The problem at this site is how to grip a helical surface crowded with charge. Lysine, arginine, glutamate and aspartate surround a modest patch of aliphatic side chains, so a binder has to cover that patch while finding partners for the polar groups it buries. The target is a DUF1904 family protein from Coprococcus catus, possibly just one domain of it, and the binder is a nanobody.

Target: MPFIRTTTNVNLAVDQEKRLRTGTAELVRDILNKDPIRMMTAYEGNIHLCRGGDDRRNVPTAFVECKFFGGGGYEVFEAFDKAMHELYRNVLSIQPQDLYIKYEVIYGWDEPAKIFKI

Starting nanobody: EVQLVESGGGLVQPGGSLRLSCAASGVTFNAFIMGWFRQAPGKGREFVATHSVSGGDYRTNYADSVKGRFTISRDNAGNSVYLQMNSLRAEDTAVYYCLFIRFSDSPDSAVRSYWGQGTQVTVSS

Structure prediction before any mutation:
Amino acid sequence: MPFIRTTTNVNLAVDQEKRLRTGTAELVRDILNKDPIRMMTAYEGNIHLCRGGDDRRNVPTAFVECKFFGGGGYEVFEAFDKAMHELYRNVLSIQPQDLYIKYEVIYGWDEPAKIFKI
Amino acid sequence: EVQLVESGGGLVQPGGSLRLSCAASGVTFNAFIMGWFRQAPGKGREFVATHSVSGGDYRTNYADSVKGRFTISRDNAGNSVYLQMNSLRAEDTAVYYCLFIRFSDSPDSAVRSYWGQGTQVTVSS
């Protein structure tokens, strides 16, 4: 069950957030073979980001945290990583060198009652 | 819209070779990921290989179990993806599925995924 959090200095339009959310769900389903109905995403836009003491103002930048219950091999995360970089470049104009993605495998996960079957 | 047609599966002896093809029929598309996944009996779907376009460059990724034996490629027009499978082993027996992911102009989603129906590869003496 994935949790994916995006922190970015981009001012996220409603359409951009939706396109990121649904695009991420498809990549999680198809590349990682995980059920997106149990995925949660969070987006924090218009955040003041700094790196190495430098203000990232005017350079589209994001930090993405991916938490997964259970793991795949590193090679499948590499494929997912490439796809996520292309998604963020397409939607937010964030270049690959300005998108940072962290992957965490979590052994503990609480799951609420199921809302839908697809 | 886009439909994927897979071919090239079959029965082969260990050490043999097969070449899988997957073609998008009837449309031009701009897939930025083309790939192959497989599912053996009683197992979950497993990543095999992807070919991606990033910043004008092409990049390939392979599962460790197939590195050096399998090669993914695409045609110049970008409508087909291939998997050259050499030095086949019994554990490569599976249904192989192709996956295409393209960008979408839809306000509802930035990407659209398409799966083939699968082609059987059987490696047996």
């Amino acid at each position: 069950m994935p949790f994916i959090r995006t922190t970015t200095n981009v001012n996220l339009a409603v359409d951009q957030e939706k396109r990121l959310r649904t695009g991420t769900a498809e990549l999680v389903r198809d590349i990682l073979n995980k059920d997106p109905i149990r995925m949660m995403t969070a987006y924090e836009g218009n955040i003041h980001l700094c790196r190495g003491g430098d203000d990232r103002r005017n350079v589209p930048t994001a930090f993405v945290e991916c938490k997964f219950f259970g793991g795949g091999g590193y090679e499948v995360f590499e494929a997912f990583d490439k796809a996520m970089h292309e998604l963020y470049r397409n939607v937010l104009s964030i270049q690959p060198q300005d998108l940072y993605i962290k992957y965490e495998v979590i052994y503990g996960w609480d799951e609420p009652a199921k809302i839908f079957k697809i | 819209e886009v439909q994927l047609v897979e071919s090239g599966g079959g029965l082969v002896q260990p050490g043999g070779s097969l070449r899988l093809s997957c073609a998008a029929s009837g449309v031009t598309f701009n897939a930025f990921i083309m790939g192959w996944f497989r599912q053996a009996p009683g197992k979950g779907r497993e990543f095999v290989a992807t070919h991606s376009v990033s910043g004008g460059d092409y990049r390939t990724n392979y599962a460790d179990s197939v590195k050096g034996r399998f090669t993914i490629s695409r045609d110049n027009a970008g409508n087909s993806v291939y998997l050259q499978m050499n030095s086949l082993r019994a554990e490569d027996t599976a249904v192989y599925y192709c996956l295409f992911i393209r960008f979408s102009d839809s306000p509802d989603s930035a990407v659209r995924s398409y799966w083939g129906q699968g082609t059987q590869v059987t490696v047996s003496s």

Numbering runs sequentially along each chain, with no antibody scheme. Nothing here is measured: the structures are models, and every effect on binding is a computed judgment of the modelled interface. Each trial modifies the template, meaning the best design so far.

The first trial is S109→W in the nanobody's CDR3, where the serine hydrogen-bonds to target T22. Predicted binding is about unchanged, so the template stays. Tryptophan rests against T22 and bonds through its backbone to target R19, perhaps making up for the missing hydroxyl.

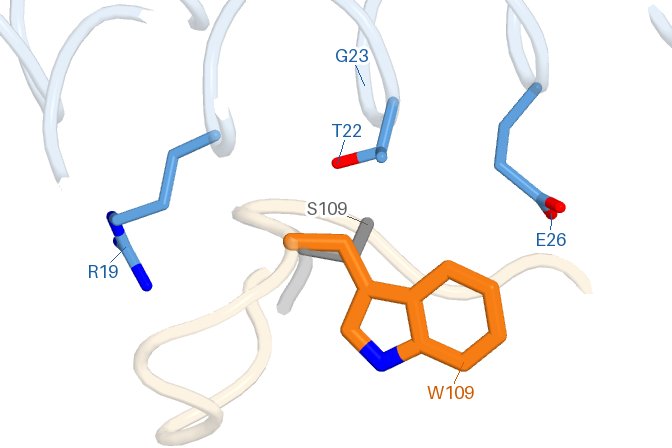
S109→W near target R19, T22, G23 and E26, with the old side chain gray, the new one orange and the target blue. The close-ups each come from a single predicted structure, whose polar contacts are dashed; the text counts only contacts that most of the models share.

Next, V53→H in CDR2 is paired with S113→N in CDR3. The valine only grazes target E86, while the serine bonds to target D30 and, through its backbone, to E26. The calculation strongly disfavors the pair. It finds no reliable binding geometry, so there are no contacts to explain the loss or assign it to either replacement.

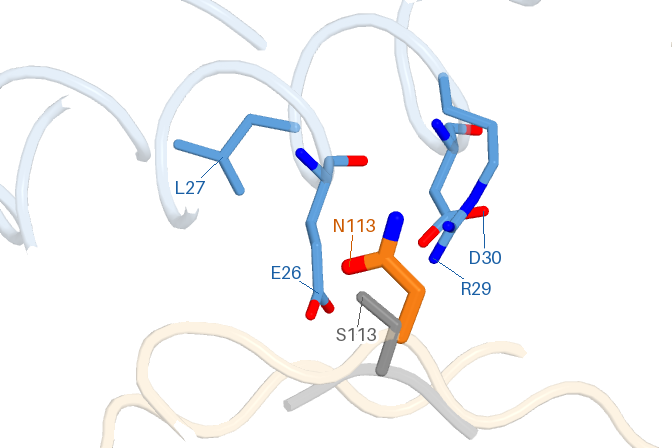
S113→N by target E26, L27, R29 and D30, with the variant overlaid on the template's pose.

L99→P and S106→G both alter CDR3. The leucine lies against target D30, and the serine's backbone bonds to target R19. This variant is a far poorer predicted binder, again without a dependable placement. Proline restricts a backbone and glycine loosens it, so either could disturb the loop.

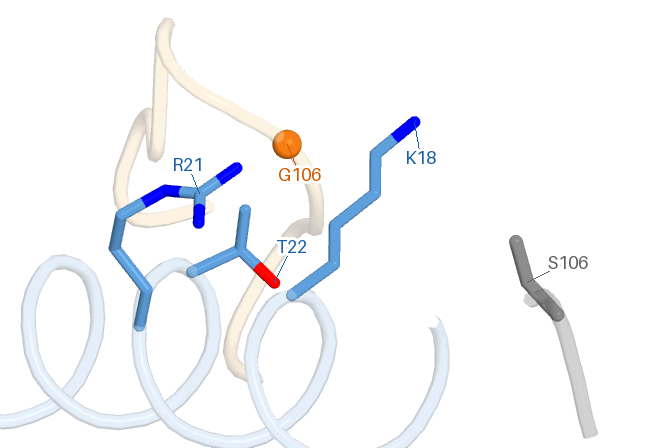
S106→G near target K18, R21 and T22, with the variant overlaid on the template's pose.

L99→V, on its own, shortens that same leucine beside target D30. It is heavily disfavored by the calculation. Valine keeps no consistent contact with the target, which suggests that leucine's reach matters, although branching next to the backbone could also upset the base of the loop.

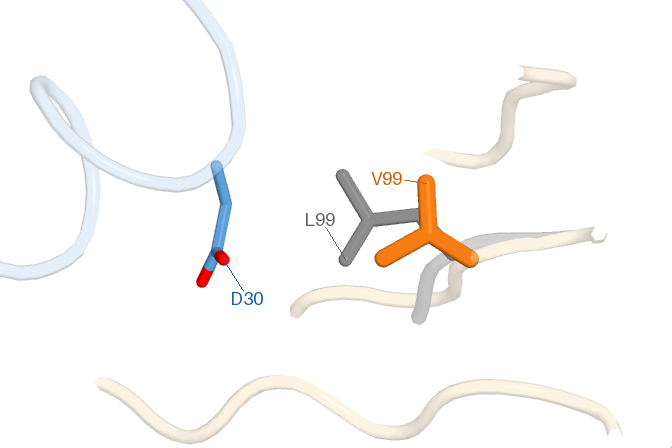
L99→V beside target D30.

F103→L changes a CDR3 ring that sits against target E86 and N90. The calculation favors it, and it becomes the template. Leucine touches the same residues, while elsewhere nanobody R59 gains a salt bridge to target E78 and K67 meets target E75. A smaller, more flexible side chain may let the nanobody settle better against this helix.

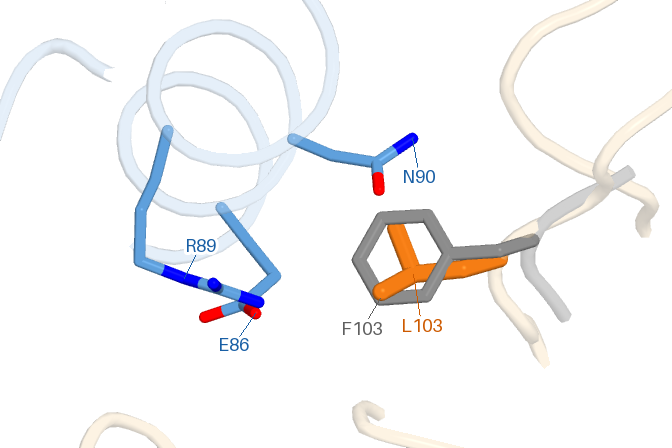
F103→L with target E86, R89 and N90.

S54→K replaces a CDR2 serine that, in this template, brushes target E86 and P96. The result is a poorer predicted binder and is dropped. Lysine leans on P96 without forming a salt bridge to E86, so it may be bringing positive charge near target K82 with nothing to offset it.

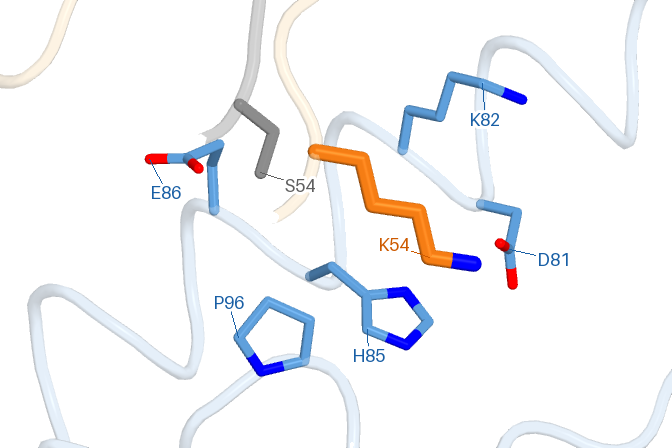
S54→K among target D81, K82, H85, E86 and P96.

S113→K swaps out the CDR3 serine that hydrogen-bonds to target D30. The calculation disfavors this by a wide margin and cannot place the nanobody with confidence. Despite the acidic partner, there may be room only for a short donor here. That would also fit the earlier variant carrying asparagine, though it had a second replacement.

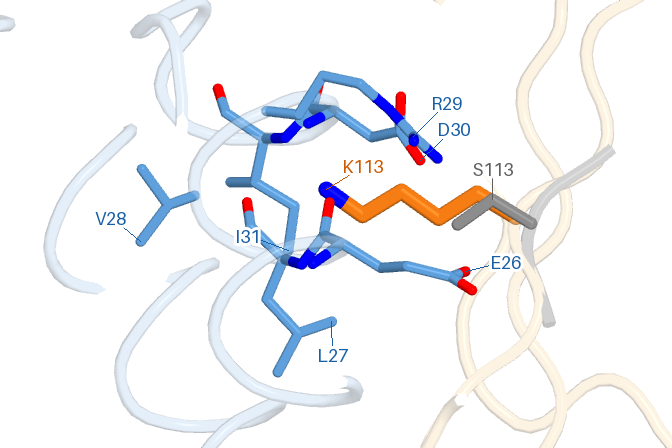
S113→K against target E26 through I31, with the variant overlaid on the template's pose.

V53→S makes a polar residue of the CDR2 valine that skims target E86. The calculation is indifferent, and the template is retained. Serine's contact is just as marginal, so this position probably contributes little directly.

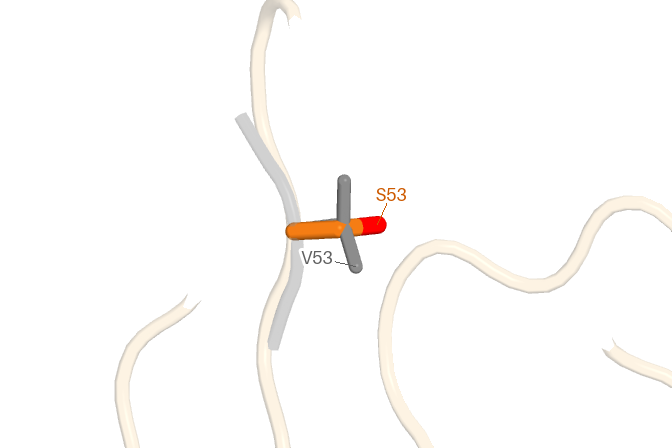
V53→S, with no target residue close enough to draw.

I33→L in CDR1 comes together with S104→T in CDR3. The isoleucine rests on target A83, and the serine's backbone bonds to target R19. Together they give a better predicted binder, and both enter the template. Leucine makes light contact with target I31, A79 and A83, while threonine keeps the R19 bond. Broader coverage of the nonpolar patch or a steadier loop could be responsible, but neither replacement is tested alone.

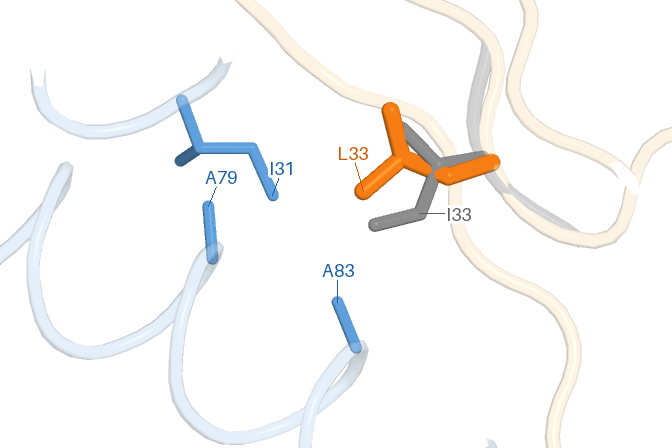
I33→L facing target I31, A79 and A83.

A110→G removes a CDR3 methyl group that presses on target R19. This is favored by the calculation and carried forward. Glycine forms a backbone-to-backbone hydrogen bond with R19, and the backbones of both G110 and T104 now bond to target N90. Nanobody S109 also settles onto T22 and N61 onto E75, although V111 loses contact with E26. The methyl was probably holding the loop away from these polar partners.

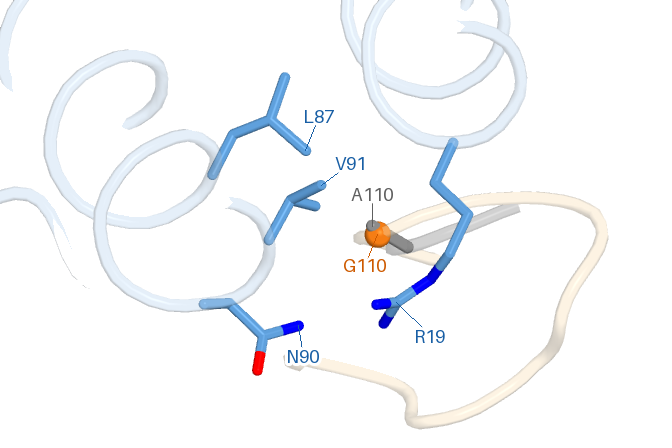
A110→G among target R19, L87, N90 and V91.

S109→N revisits a serine that now lies on target T22 and bonds to E26 and the backbone of G23. The prediction hardly moves, so serine stays. Asparagine preserves those interactions and adds a backbone bond to R19, apparently serving as an equivalent neutral donor.

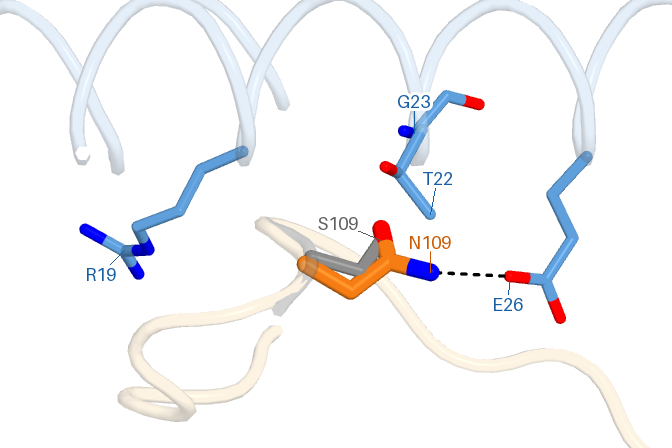
S109→N with target R19, T22, G23 and E26.

D108→N neutralizes a CDR3 aspartate that forms a salt bridge with target K18 and a backbone bond to T22. It is neither favored nor disfavored, and is not adopted. Asparagine hydrogen-bonds to K18 and keeps the T22 bond, suggesting that the charge itself adds little.

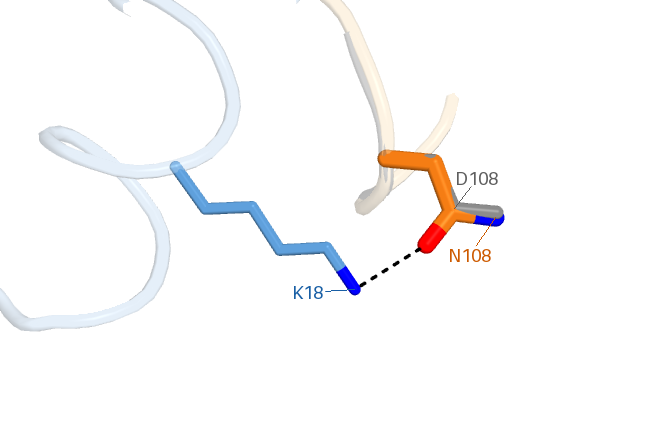
D108→N beside target K18.

D108→Y puts an aromatic ring in place of the same K18 salt bridge. Predicted binding again holds level, leaving the template as it is. Tyrosine lies against target K18 and T22. All three residues tried here share the backbone bond to T22, which may matter more than the side chain.

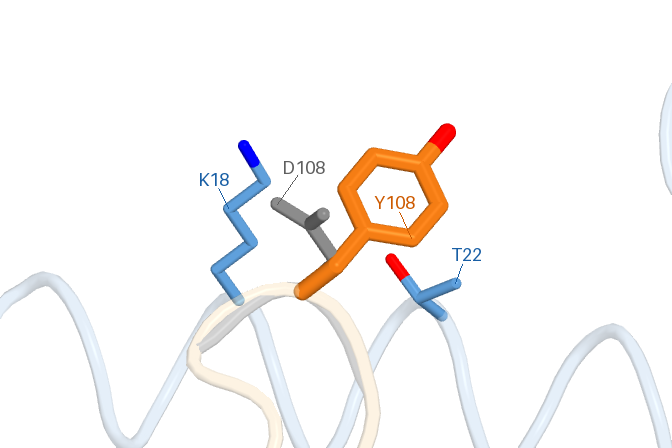
D108→Y with target K18 and T22.

L103→F restores the CDR3 ring at target E86 and N90, alongside R112→A, which trims an arginine with only glancing contact to target E26. The combination is a much poorer predicted binder. The nanobody shifts: phenylalanine now meets target R19, L87, N90 and V91, alanine has no lasting contact, and framework R45 loses bonds to target R29 and N33. Phenylalanine already trailed leucine, but R112 might also support the loop, and their shares cannot be separated.

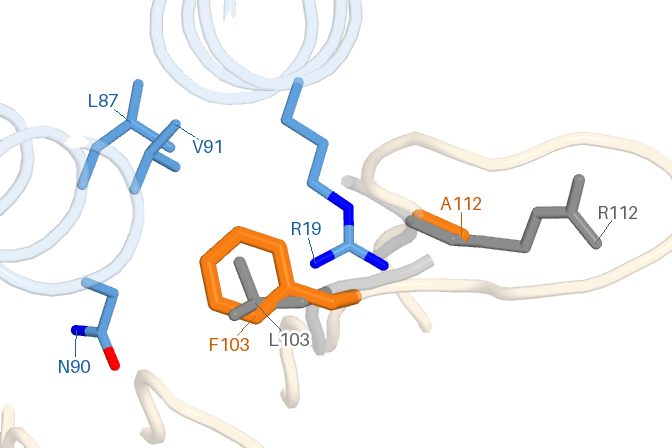
L103→F and R112→A with target R19, L87, N90 and V91, the template overlaid on the variant's pose.

T104→S is combined with S109→I. The threonine's backbone bonds to target R19 and N90, and the serine engages target T22, G23 and E26. The calculation disfavors the pair. S104 keeps only the R19 bond, isoleucine just brushes R19 and T22, and G110 loses its bond to N90. The weakened polar network is a plausible cause, with either replacement possibly contributing.

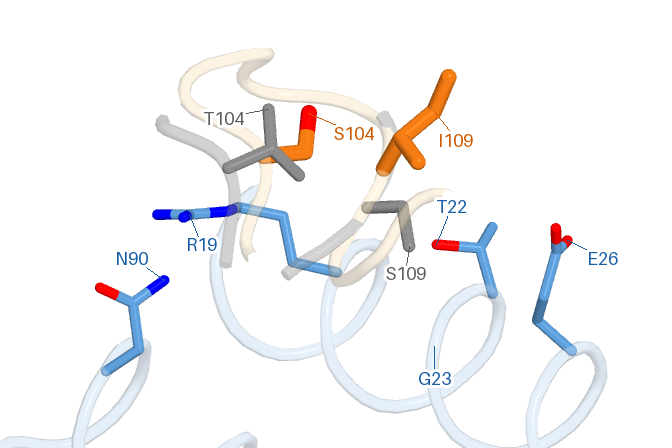
S109→I and T104→S near target R19, T22, G23, E26 and N90.

S109→D places a negative charge on the serine position that contacts target T22, G23 and E26. A poorer predicted binder results. Aspartate is left with a backbone bond to R19. Since asparagine is tolerated at nearly the same size, the likely trouble is a carboxylate that cannot donate a hydrogen bond and is repelled by E26.

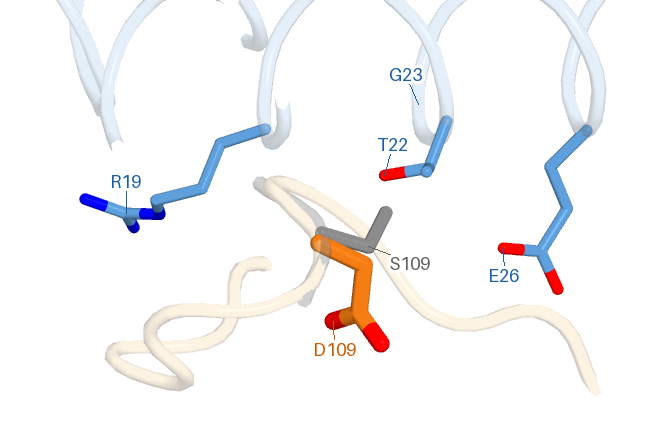
S109→D with target R19, T22, G23 and E26.

L103→I exchanges the leucine on target E86 and N90 for its isomer. This is disfavored by the calculation. Isoleucine touches the same residues, so the contacts do not explain the drop; its branch nearer the backbone may fit less comfortably.

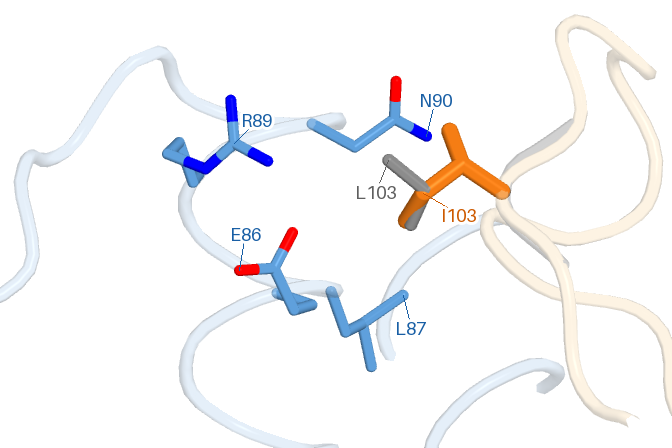
L103→I among target E86, L87, R89 and N90.

S54→G removes a CDR2 side chain that now touches and hydrogen-bonds to target E86. The calculation sees little difference, so serine remains. Glycine bonds through its backbone to target K82, and nanobody R59 gains a salt bridge to target D81, which may compensate.

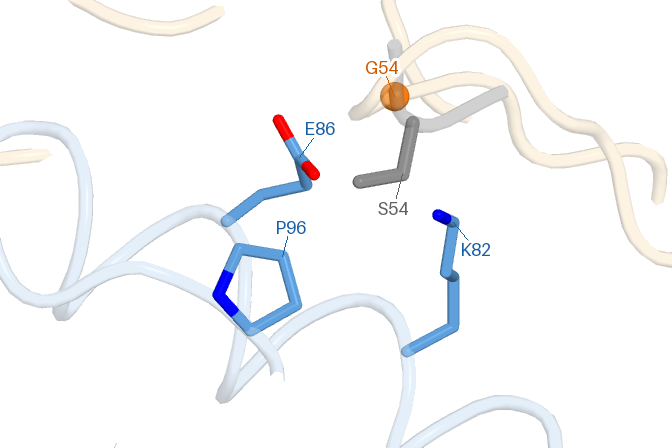
S54→G near target K82, E86 and P96.

The best design overall carries I33→L, F103→L, S104→T and A110→G. It is a far better predicted binder than the starting nanobody, with a confidently modelled interface.

Final nanobody: EVQLVESGGGLVQPGGSLRLSCAASGVTFNAFLMGWFRQAPGKGREFVATHSVSGGDYRTNYADSVKGRFTISRDNAGNSVYLQMNSLRAEDTAVYYCLFIRLTDSPDSGVRSYWGQGTQVTVSS

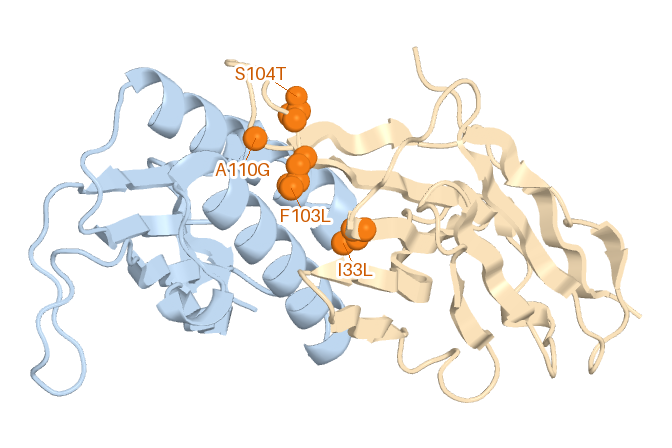
The final complex, with the target pale blue, the nanobody pale orange and the changed side chains as orange spheres.

For this target, the predictions favor a CDR3 that lies close enough to bond through its backbone to target R19, T22 and N90. Glycine suits nanobody position 110, and leucine suits 103 better than phenylalanine or isoleucine. At target D30, they favor leucine at 99 and serine at 113, with W115 adding a hydrogen bond. Nanobody F37, I101 and V111 cover the nonpolar patch around target L27, I31 and L87, while R45 holds target R29 and N33, and N61, Y62 and K67 engage E75. These supporting residues are never varied, so their roles rest on the model alone.

Nanobody position 109 accepts a neutral donor such as serine or asparagine, and tolerates tryptophan in the starting design. Position 108 is permissive, 53 accepts serine, and 54 does best when small. The predictions argue against lysine at 54 or 113, aspartate at 109 and valine at 99. On this charged surface, they favor close fit and backbone hydrogen bonds over added charge.